Interviewer: What surface does this minibinder cover on its target, a bacterial protein of the pyridoxamine 5'-phosphate oxidase family?

Designer: A patch of strands, loops and short helical stretches, where hydrophobic side chains lie among polar and positively charged ones. All structures and binding effects here are computed, and none is measured.

Interviewer: The target sequence is: MNEENDLRKQLHELLEDQRLAVISTRTGDQPYSNLICFAPSNDLRHILFATTRATRKYANLMKESQIALLVDNRSHGPADPFRALALTALGKAVELKGTEAEQARGIYIARHPHLQEFVSSPSTALFRMNVEKYILVRRFQDVIELQVTP

The starting binder, our current lead, is: MDELEELIREVFDENSDDFKIALSVAKFIAEDPDLREMMRNALLYVKGKIEEGKYSEEELFQIRIDALERVII

Folding the sequences together gives this model.
Amino acid sequence: MNEENDLRKQLHELLEDQRLAVISTRTGDQPYSNLICFAPSNDLRHILFATTRATRKYANLMKESQIALLVDNRSHGPADPFRALALTALGKAVELKGTEAEQARGIYIARHPHLQEFVSSPSTALFRMNVEKYILVRRFQDVIELQVTP
Amino acid sequence: MDELEELIREVFDENSDDFKIALSVAKFIAEDPDLREMMRNALLYVKGKIEEGKYSEEELFQIRIDALERVII
Repeated sequence: MNEENDLRKQLHELLEDQRLAVISTRTGDQPYSNLICFAPSNDLRHILFATTRATRKYANLMKESQIALLVDNRSHGPADPFRALALTALGKAVELKGTEAEQARGIYIARHPHLQEFVSSPSTALFRMNVEKYILVRRFQDVIELQVTP
Repeated sequence: MDELEELIREVFDENSDDFKIALSVAKFIAEDPDLREMMRNALLYVKGKIEEGKYSEEELFQIRIDALERVII
């Protein structure tokens, strides 16, 4: 009955506990992957991230908005292997401008205060990913998909 | 002054926006030794390129950006 609510709680906890994701962008047929710092929305519909406009990922995003983010909670310490999670978010990213960017910047800084000068720089673009699907993988190949409805 | 801040001062003009961005990133990763080592290696790479003395300022700007993109920018 509340199995979707339990899944949403698990996704929310993973996204709140982690700061970094691998982003996948592309130029033509060539994928490109690197790290970004993200801020999720409480309703799981949006993920904010930032990059400077001179990066390869920015150039890719200007040509192709479809992206993937990968977030996991793996550690090299005494992590419980039954609690290891990997989450893929699929969707499209748009650069925020104007008032919308100002509001999103405040949210991003509240979550990552040390990145205030990074995200406030005129050279830095702020993006909102509109998430279309989450794919959660747990140990023993337990795979769960969640479609994010508009 | 820690080693990353010292390298940032060697690689960036301390009055530049890029310097402020690099310091922000260094604070953000302060408790992550793996990311700190990645940033150290990126900064040493840029320092080597500056010392080669064969790149324009535009090329050095892009070299700095490409190197720091490997961390999080």

Take the binder substitutions D17P, I21L and I72L. On the target, Asp17 hydrogen-bonds to Ser121, Ile21 rests on Phe118 and Ser121, and Ile72 meets Leu115. Is binding predicted to drop?

Designer: Yes, it is predicted to drop sharply. Pro17 loses the hydrogen bond, Leu21 lies against the target's Thr52 and Phe118, and Leu72 shifts to its Leu35, Ile36 and Cys37. The binder's Ser24 and Lys27 also let go of target His114, suggesting that the second helix sits less well.

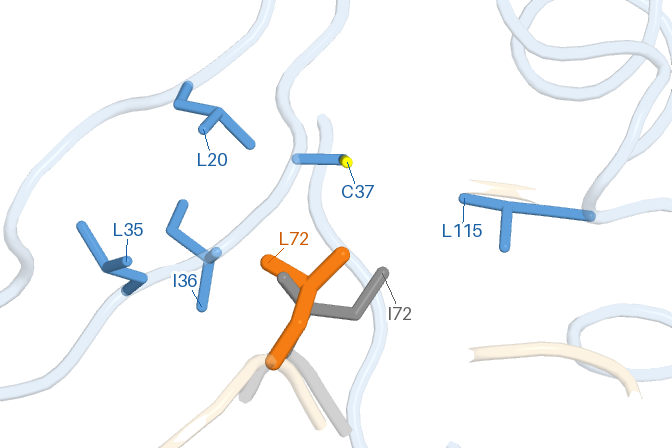
I72L beside target Leu35, Cys37 and Leu115, with the old side chain gray, the new one orange and target residues blue. In every panel, a dashed line is a polar contact in that particular model; a bond that most other predictions lack is treated as absent in the text.

Interviewer: Consider K20R, V25N and E69H. Lys20 and Val25 only graze the target's Glu117 and Leu115. Glu69, in the fourth helix, lies against its Thr55, hydrogen-bonds to Tyr32 and the backbone of Arg56 and Lys57, and forms a salt bridge with Lys57. What is predicted for complex formation?

Designer: It is predicted to be strongly disfavoured, with no reliable placement of the binder. Histidine lacks the negative charge that suits this site, a plausible cause, though the other substitutions may contribute.

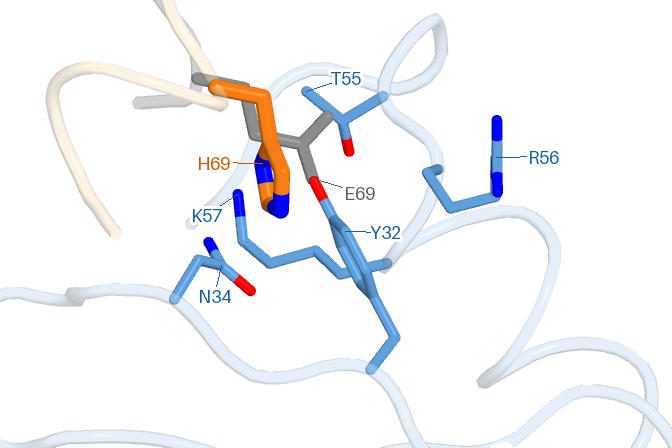
E69H laid onto the lead's pose, near target Tyr32, Arg56 and Lys57.

Interviewer: Do F28H, F61L and I65V leave affinity intact? Phe28 nestles among the target's Arg19, Leu20, Cys37 and Leu115, its backbone hydrogen-bonding to Arg19. Phe61 and Ile65 cover target Ala54, and Ile65 also reaches Thr55.

Designer: No, predicted affinity drops. His28 touches the target's Cys37, His112 and Leu115 but gives up Arg19 and Leu20. Val65 keeps its partners, while Leu61 and the binder's Gln62 lose Ala54. Reduced hydrophobic coverage probably contributes.

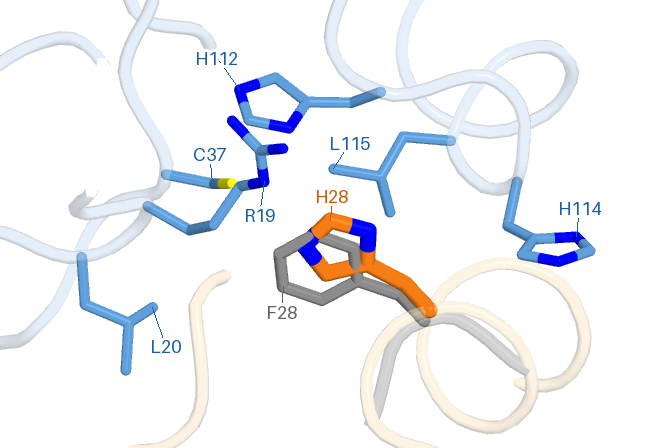
F28H among target Arg19, Leu20, Cys37, His112 and Leu115.

Interviewer: K20N, F28G and I65L alter the binder's glancing lysine, that same phenylalanine and the isoleucine over target Ala54 and Thr55. Do they disrupt association?

Designer: Yes, severely, in the prediction. Gly28 merely brushes the target's His114 and Leu115, Asn20 has no lasting partner, and Leu65 retains only Ala54. A new salt bridge from binder Asp66 to target Arg56 does not compensate. Glycine likely leaves the hydrophobic patch uncovered and loosens the helix.

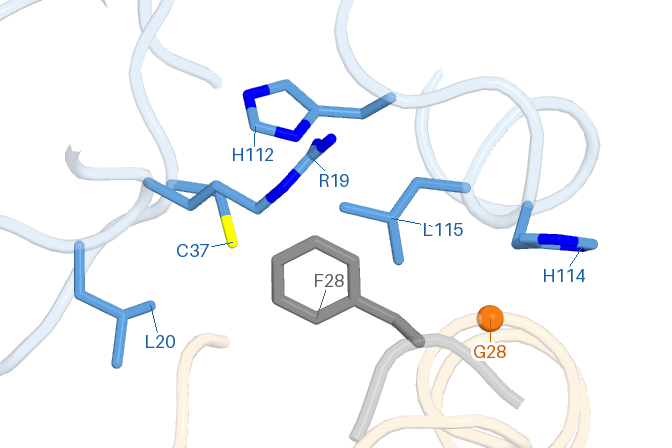
F28G facing target Arg19, Leu20, Cys37 and Leu115.

Interviewer: Is a variant with D17E, F28K and E69I a stronger or weaker binder than the current lead? The original residues meet the target at Ser121, the Leu20 patch and the Lys57 site, respectively.

Designer: Much weaker, as modelled, and its position is uncertain. I infer a double mismatch: a charge where the target offers hydrophobic contact, and a hydrocarbon where it offers hydrogen bonds.

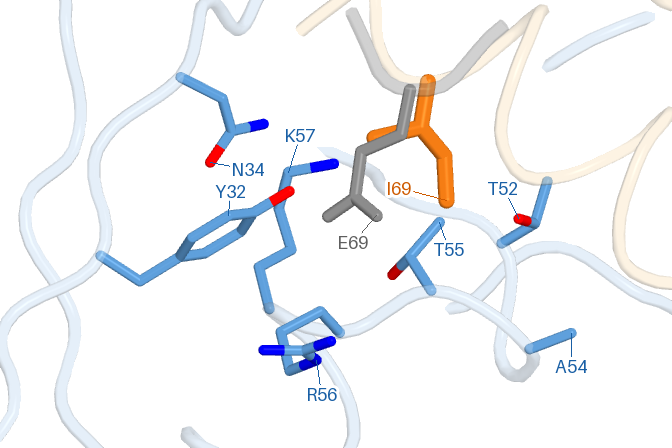
E69I superimposed on the lead's pose, beside target Tyr32, Thr55 and Lys57.

Interviewer: Assume K27Y, F61L and E69L. Lys27 leans on target His114, Phe61 covers Ala54, and Glu69 pairs with Lys57. Is binding predicted to fall?

Designer: Yes, steeply, and no dependable complex emerges. Leucine at binder position 69 can supply neither the salt bridge nor the side-chain hydrogen bonds, which may explain much of the loss.

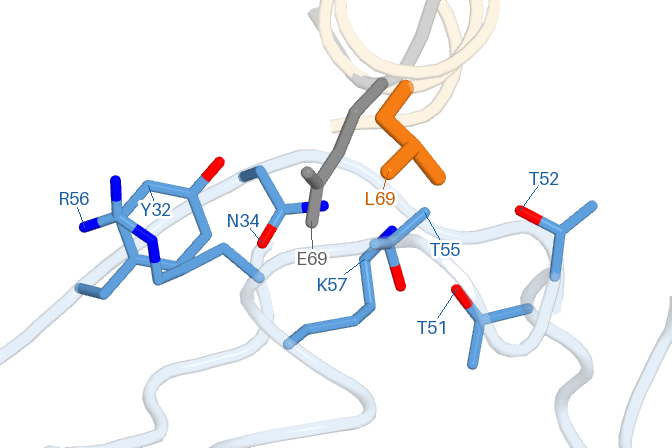
E69L placed on the lead's pose, near target Tyr32, Arg56 and Lys57.

Interviewer: Predict the effect of L35I, V71I and I73V on complex formation. The binder's Leu35 skims the target's Leu20 and Leu35, and Val71 skims the latter. The terminal Ile73 sits against target Thr52 and Phe118, its backbone bonding to Lys57.

Designer: Complex formation is predicted to be about unchanged, so the current lead stays. Ile35 and Ile71 remain peripheral. Val73 preserves the old contacts and adds hydrogen bonds from its backbone to target Thr51 and Thr52. A slightly smaller branched side chain seems to fit.

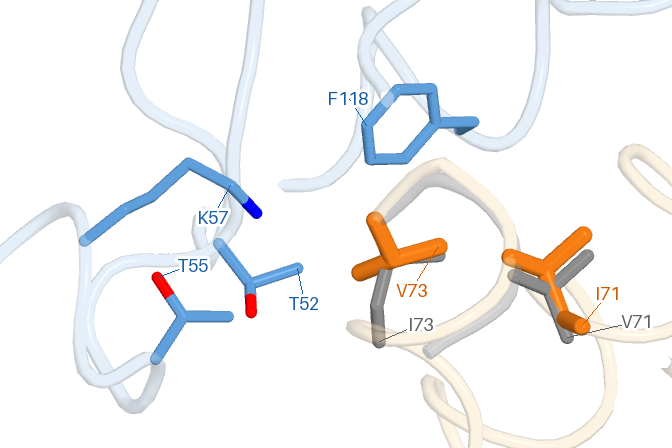
I73V and V71I with target Thr52, Thr55, Lys57 and Phe118.

Interviewer: Does affinity survive S24E, Q62D and E69P? Ser24 and Gln62 hydrogen-bond to the target backbone at His114 and Ala54, and Glu69 engages the Lys57 site.

Designer: No, predicted affinity falls a long way, with no trustworthy binding arrangement. Proline removes the carboxylate and can distort the fourth helix, while glutamate may be too long for the serine's place.

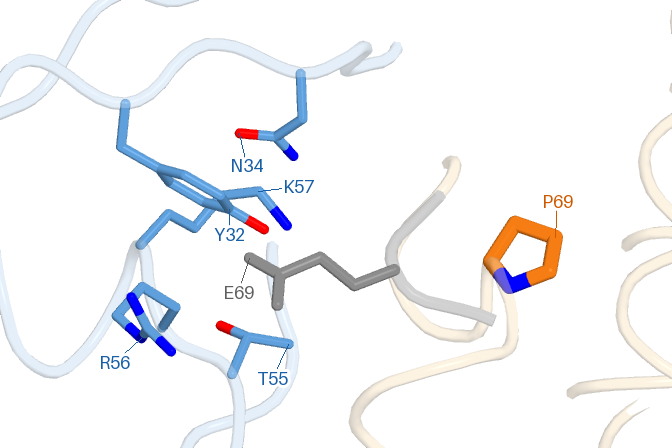
E69P overlaid on the lead's pose, by target Tyr32, Arg56 and Lys57.

Interviewer: Do K27A, E69W and I72L disrupt association? The residues being replaced contact the target at His114, the Lys57 site and Leu115.

Designer: Yes, heavily, according to the prediction, which cannot settle where the binder sits. Tryptophan is bulky and uncharged, probably a poor match for a site that accommodates a carboxylate, though its share of the loss is unknown.

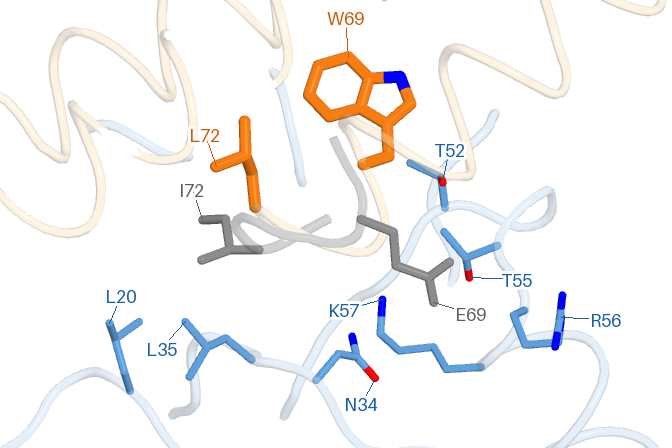
E69W and I72L laid onto the lead's pose, with target Leu35, Thr55 and Lys57.

Interviewer: Stronger or weaker with K20Y, S24F and I65V? Lys20 grazes target Glu117, Ser24 bonds to the His114 backbone, and Ile65 covers Ala54 and Thr55.

Designer: Predicted to be far weaker, without a credible docked structure, even though binder Glu69 is retained. Serine's hydrogen bond implies a close approach to the target backbone, where a phenyl ring could clash.

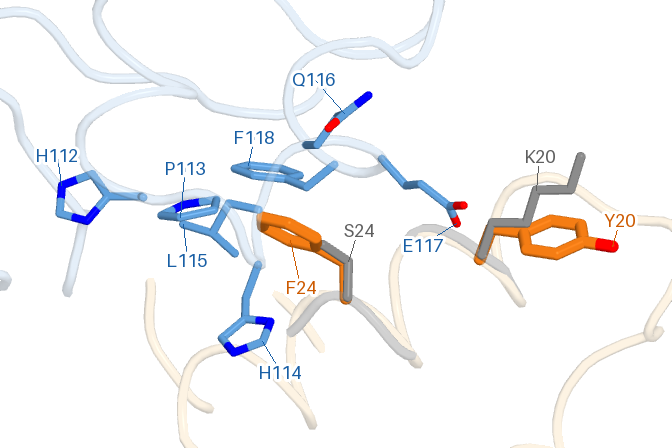
S24F and K20Y on the lead's pose, beside target His114, Glu117 and Phe118.

Interviewer: Suppose we introduce D17P, Q62R and I72F, at residues touching the target's Ser121, Ala54 backbone and Leu115. Is binding predicted to drop?

Designer: Yes, a clear drop is predicted. Arg62 keeps the backbone bond, and Phe72 spreads across the target's Leu35, Ile36, Cys37 and Leu115, but Pro17 only skims Ser121 and Ser123. Both proline variants lose the Ser121 hydrogen bond, and extra hydrophobic contact apparently fails to make up for it.

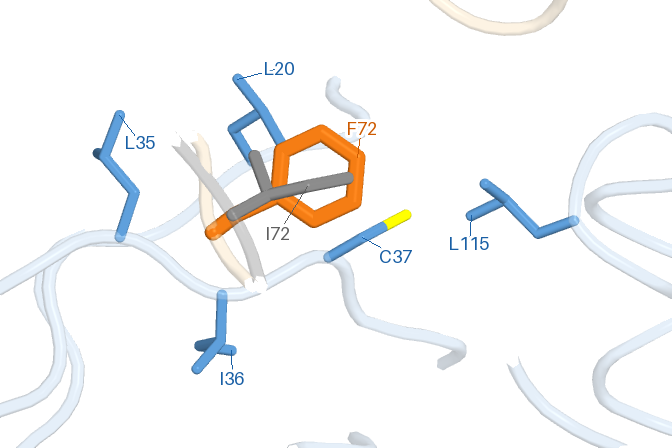
I72F against target Leu35, Ile36, Cys37 and Leu115.

Interviewer: What is predicted for complex formation with K27H, D34N and L35M? Lys27 rests on target His114, Asp34 has no persistent partner, and the binder's Leu35 lightly touches the target's Leu20 and Leu35.

Designer: It is predicted to be favoured, and this variant becomes the current lead with all three substitutions. His27 keeps His114, Asn34 stays free, and Met35 settles onto both target leucines. Binder Ile73 also gains a backbone bond to target Thr52. Methionine's flexible reach may help, but no variant isolates it.

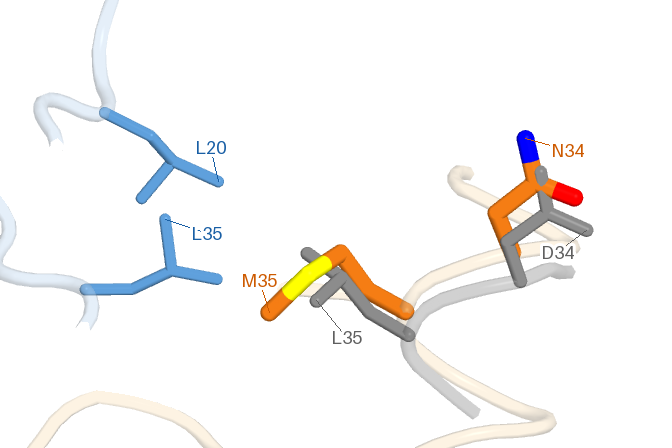
L35M and D34N near target Leu20 and Leu35.

Interviewer: Do D17E, I29T and Q62R leave that lead's affinity intact? Its Asp17 hydrogen-bonds to target Ser121 and Ser123, Ile29 brushes Arg19, and Gln62 bonds to the Ala54 backbone.

Designer: Predicted affinity actually increases, so all three carry forward into the current lead. Glu17 holds Ser121, Arg62 holds Ala54, and Thr29 makes no regular contact. Binder Ser24 now nestles against target Glu117 and Phe118 and bonds to the Phe118 backbone, although Met35 loses target Leu35. The second helix may be better seated. D17E and Q62R also appear in variants that fare poorly, so context seems to matter.

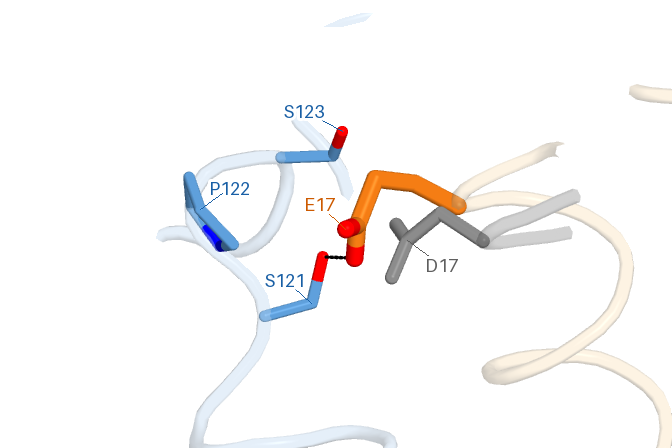
D17E beside target Ser121, Pro122 and Ser123.

Interviewer: Do S24F, F28I and E69D disrupt association? Ser24 bonds to the target backbone at His114 and Phe118, Phe28 covers the Leu20 patch, and Glu69 still pairs with Lys57.

Designer: Yes, badly, in the prediction, and the binding geometry is unresolved. Aspartate keeps the charge but may fall short of its partners. Crowding at binder position 24 and loss of the ring at 28 could matter as much.

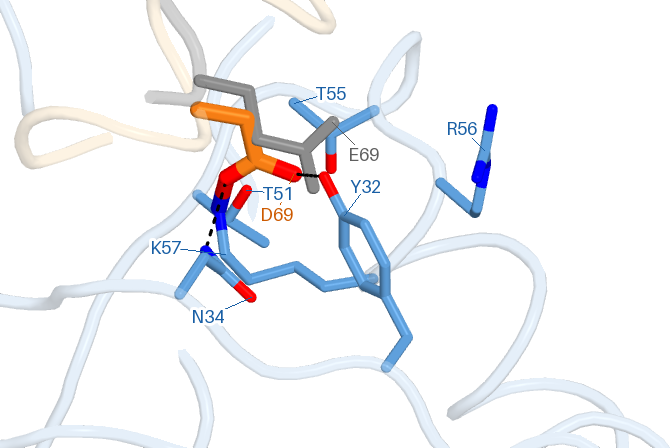
E69D near target Tyr32, Arg56 and Lys57.

Interviewer: Is F28K with E69D and I73F stronger or weaker than the current lead? Besides the Leu20 patch and the Lys57 site, this involves Ile73, which is tucked against target Thr52, Thr55 and Phe118.

Designer: It is expected to be much weaker, with no convincing placement. Lysine again puts a charge on a hydrophobic patch, the acid is shortened, and phenylalanine may crowd the terminus. Their effects cannot be separated.

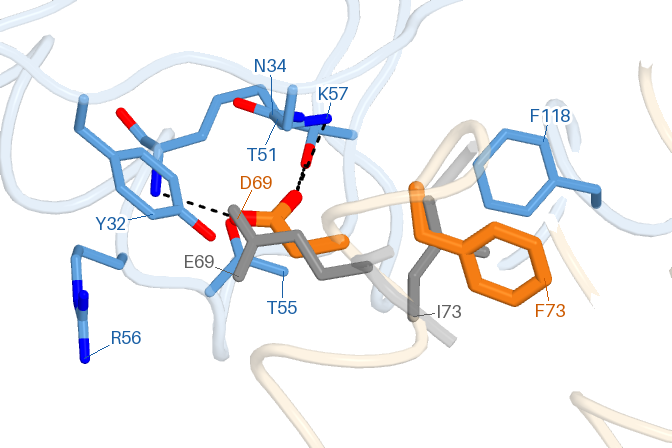
E69D and I73F with target Tyr32, Thr55, Lys57 and Phe118.

Interviewer: Assume E17M, R62Y and I73W. Glu17 bonds to target Ser121, Arg62 to the Ala54 backbone, and Ile73's own backbone to Thr51, Thr52 and Lys57. Is binding predicted to drop?

Designer: Yes, greatly, and the complex cannot be modelled with confidence. Methionine and tyrosine are unlikely to reproduce those hydrogen bonds, and tryptophan may be too large for a spot that takes isoleucine or valine.

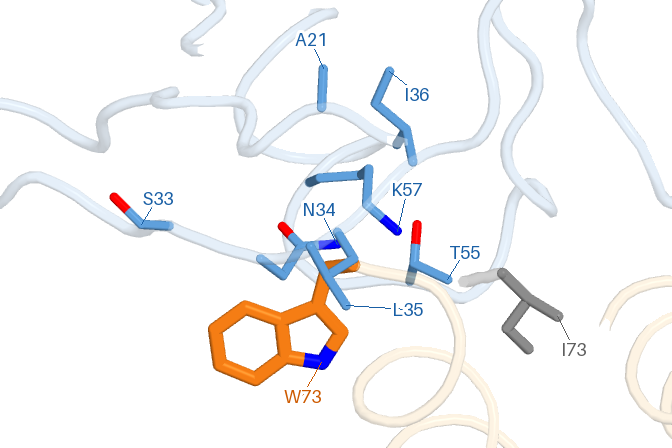
I73W laid onto the lead's pose, near target Leu35, Thr55 and Lys57.

Interviewer: Which design is best overall?

Designer: The one carrying D17E, K27H, I29T, D34N, L35M and Q62R. It is predicted to bind far better than the start, with a confidently modelled interface.

Its sequence is: MDELEELIREVFDENSEDFKIALSVAHFTAEDPNMREMMRNALLYVKGKIEEGKYSEEELFRIRIDALERVII

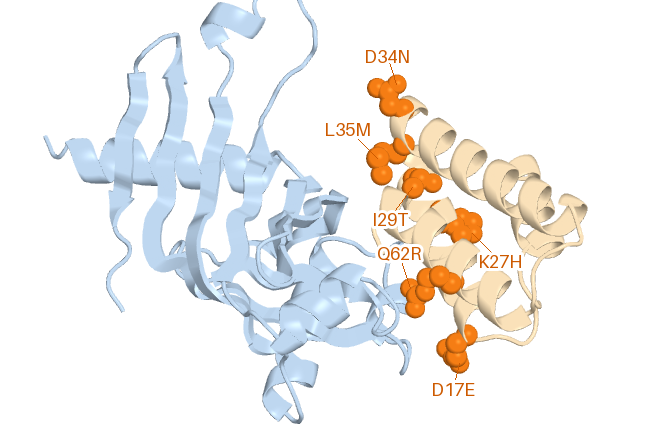
The whole final complex, with the target pale blue, the binder pale orange and side chains that differ from the start as orange spheres.

Interviewer: What does this target want from a binder?

Designer: The predictions favour glutamate at binder position 69, facing the target's Tyr32, Arg56 and Lys57. They favour phenylalanine at 28 over target Leu20, Cys37 and Leu115, and a small serine at 24 against the His114 and Phe118 backbone. Every variant replacing one of these fares worse, though always with other substitutions present.

Around them, the predictions favour an acid at binder position 17 for target Ser121, a long hydrogen-bond donor at 62 for Ala54, methionine at 35 for Leu20, and isoleucine or valine at 73. Hydrophobic residues at 21, 61, 65 and 72 complete the cover, with histidine at 27 on target His114 and the binder's Glu31 pairing with target Arg19. They argue against proline at 17, bulk at 24 or 73, glycine or a charge at 28, and changing the glutamate at 69, even to aspartate.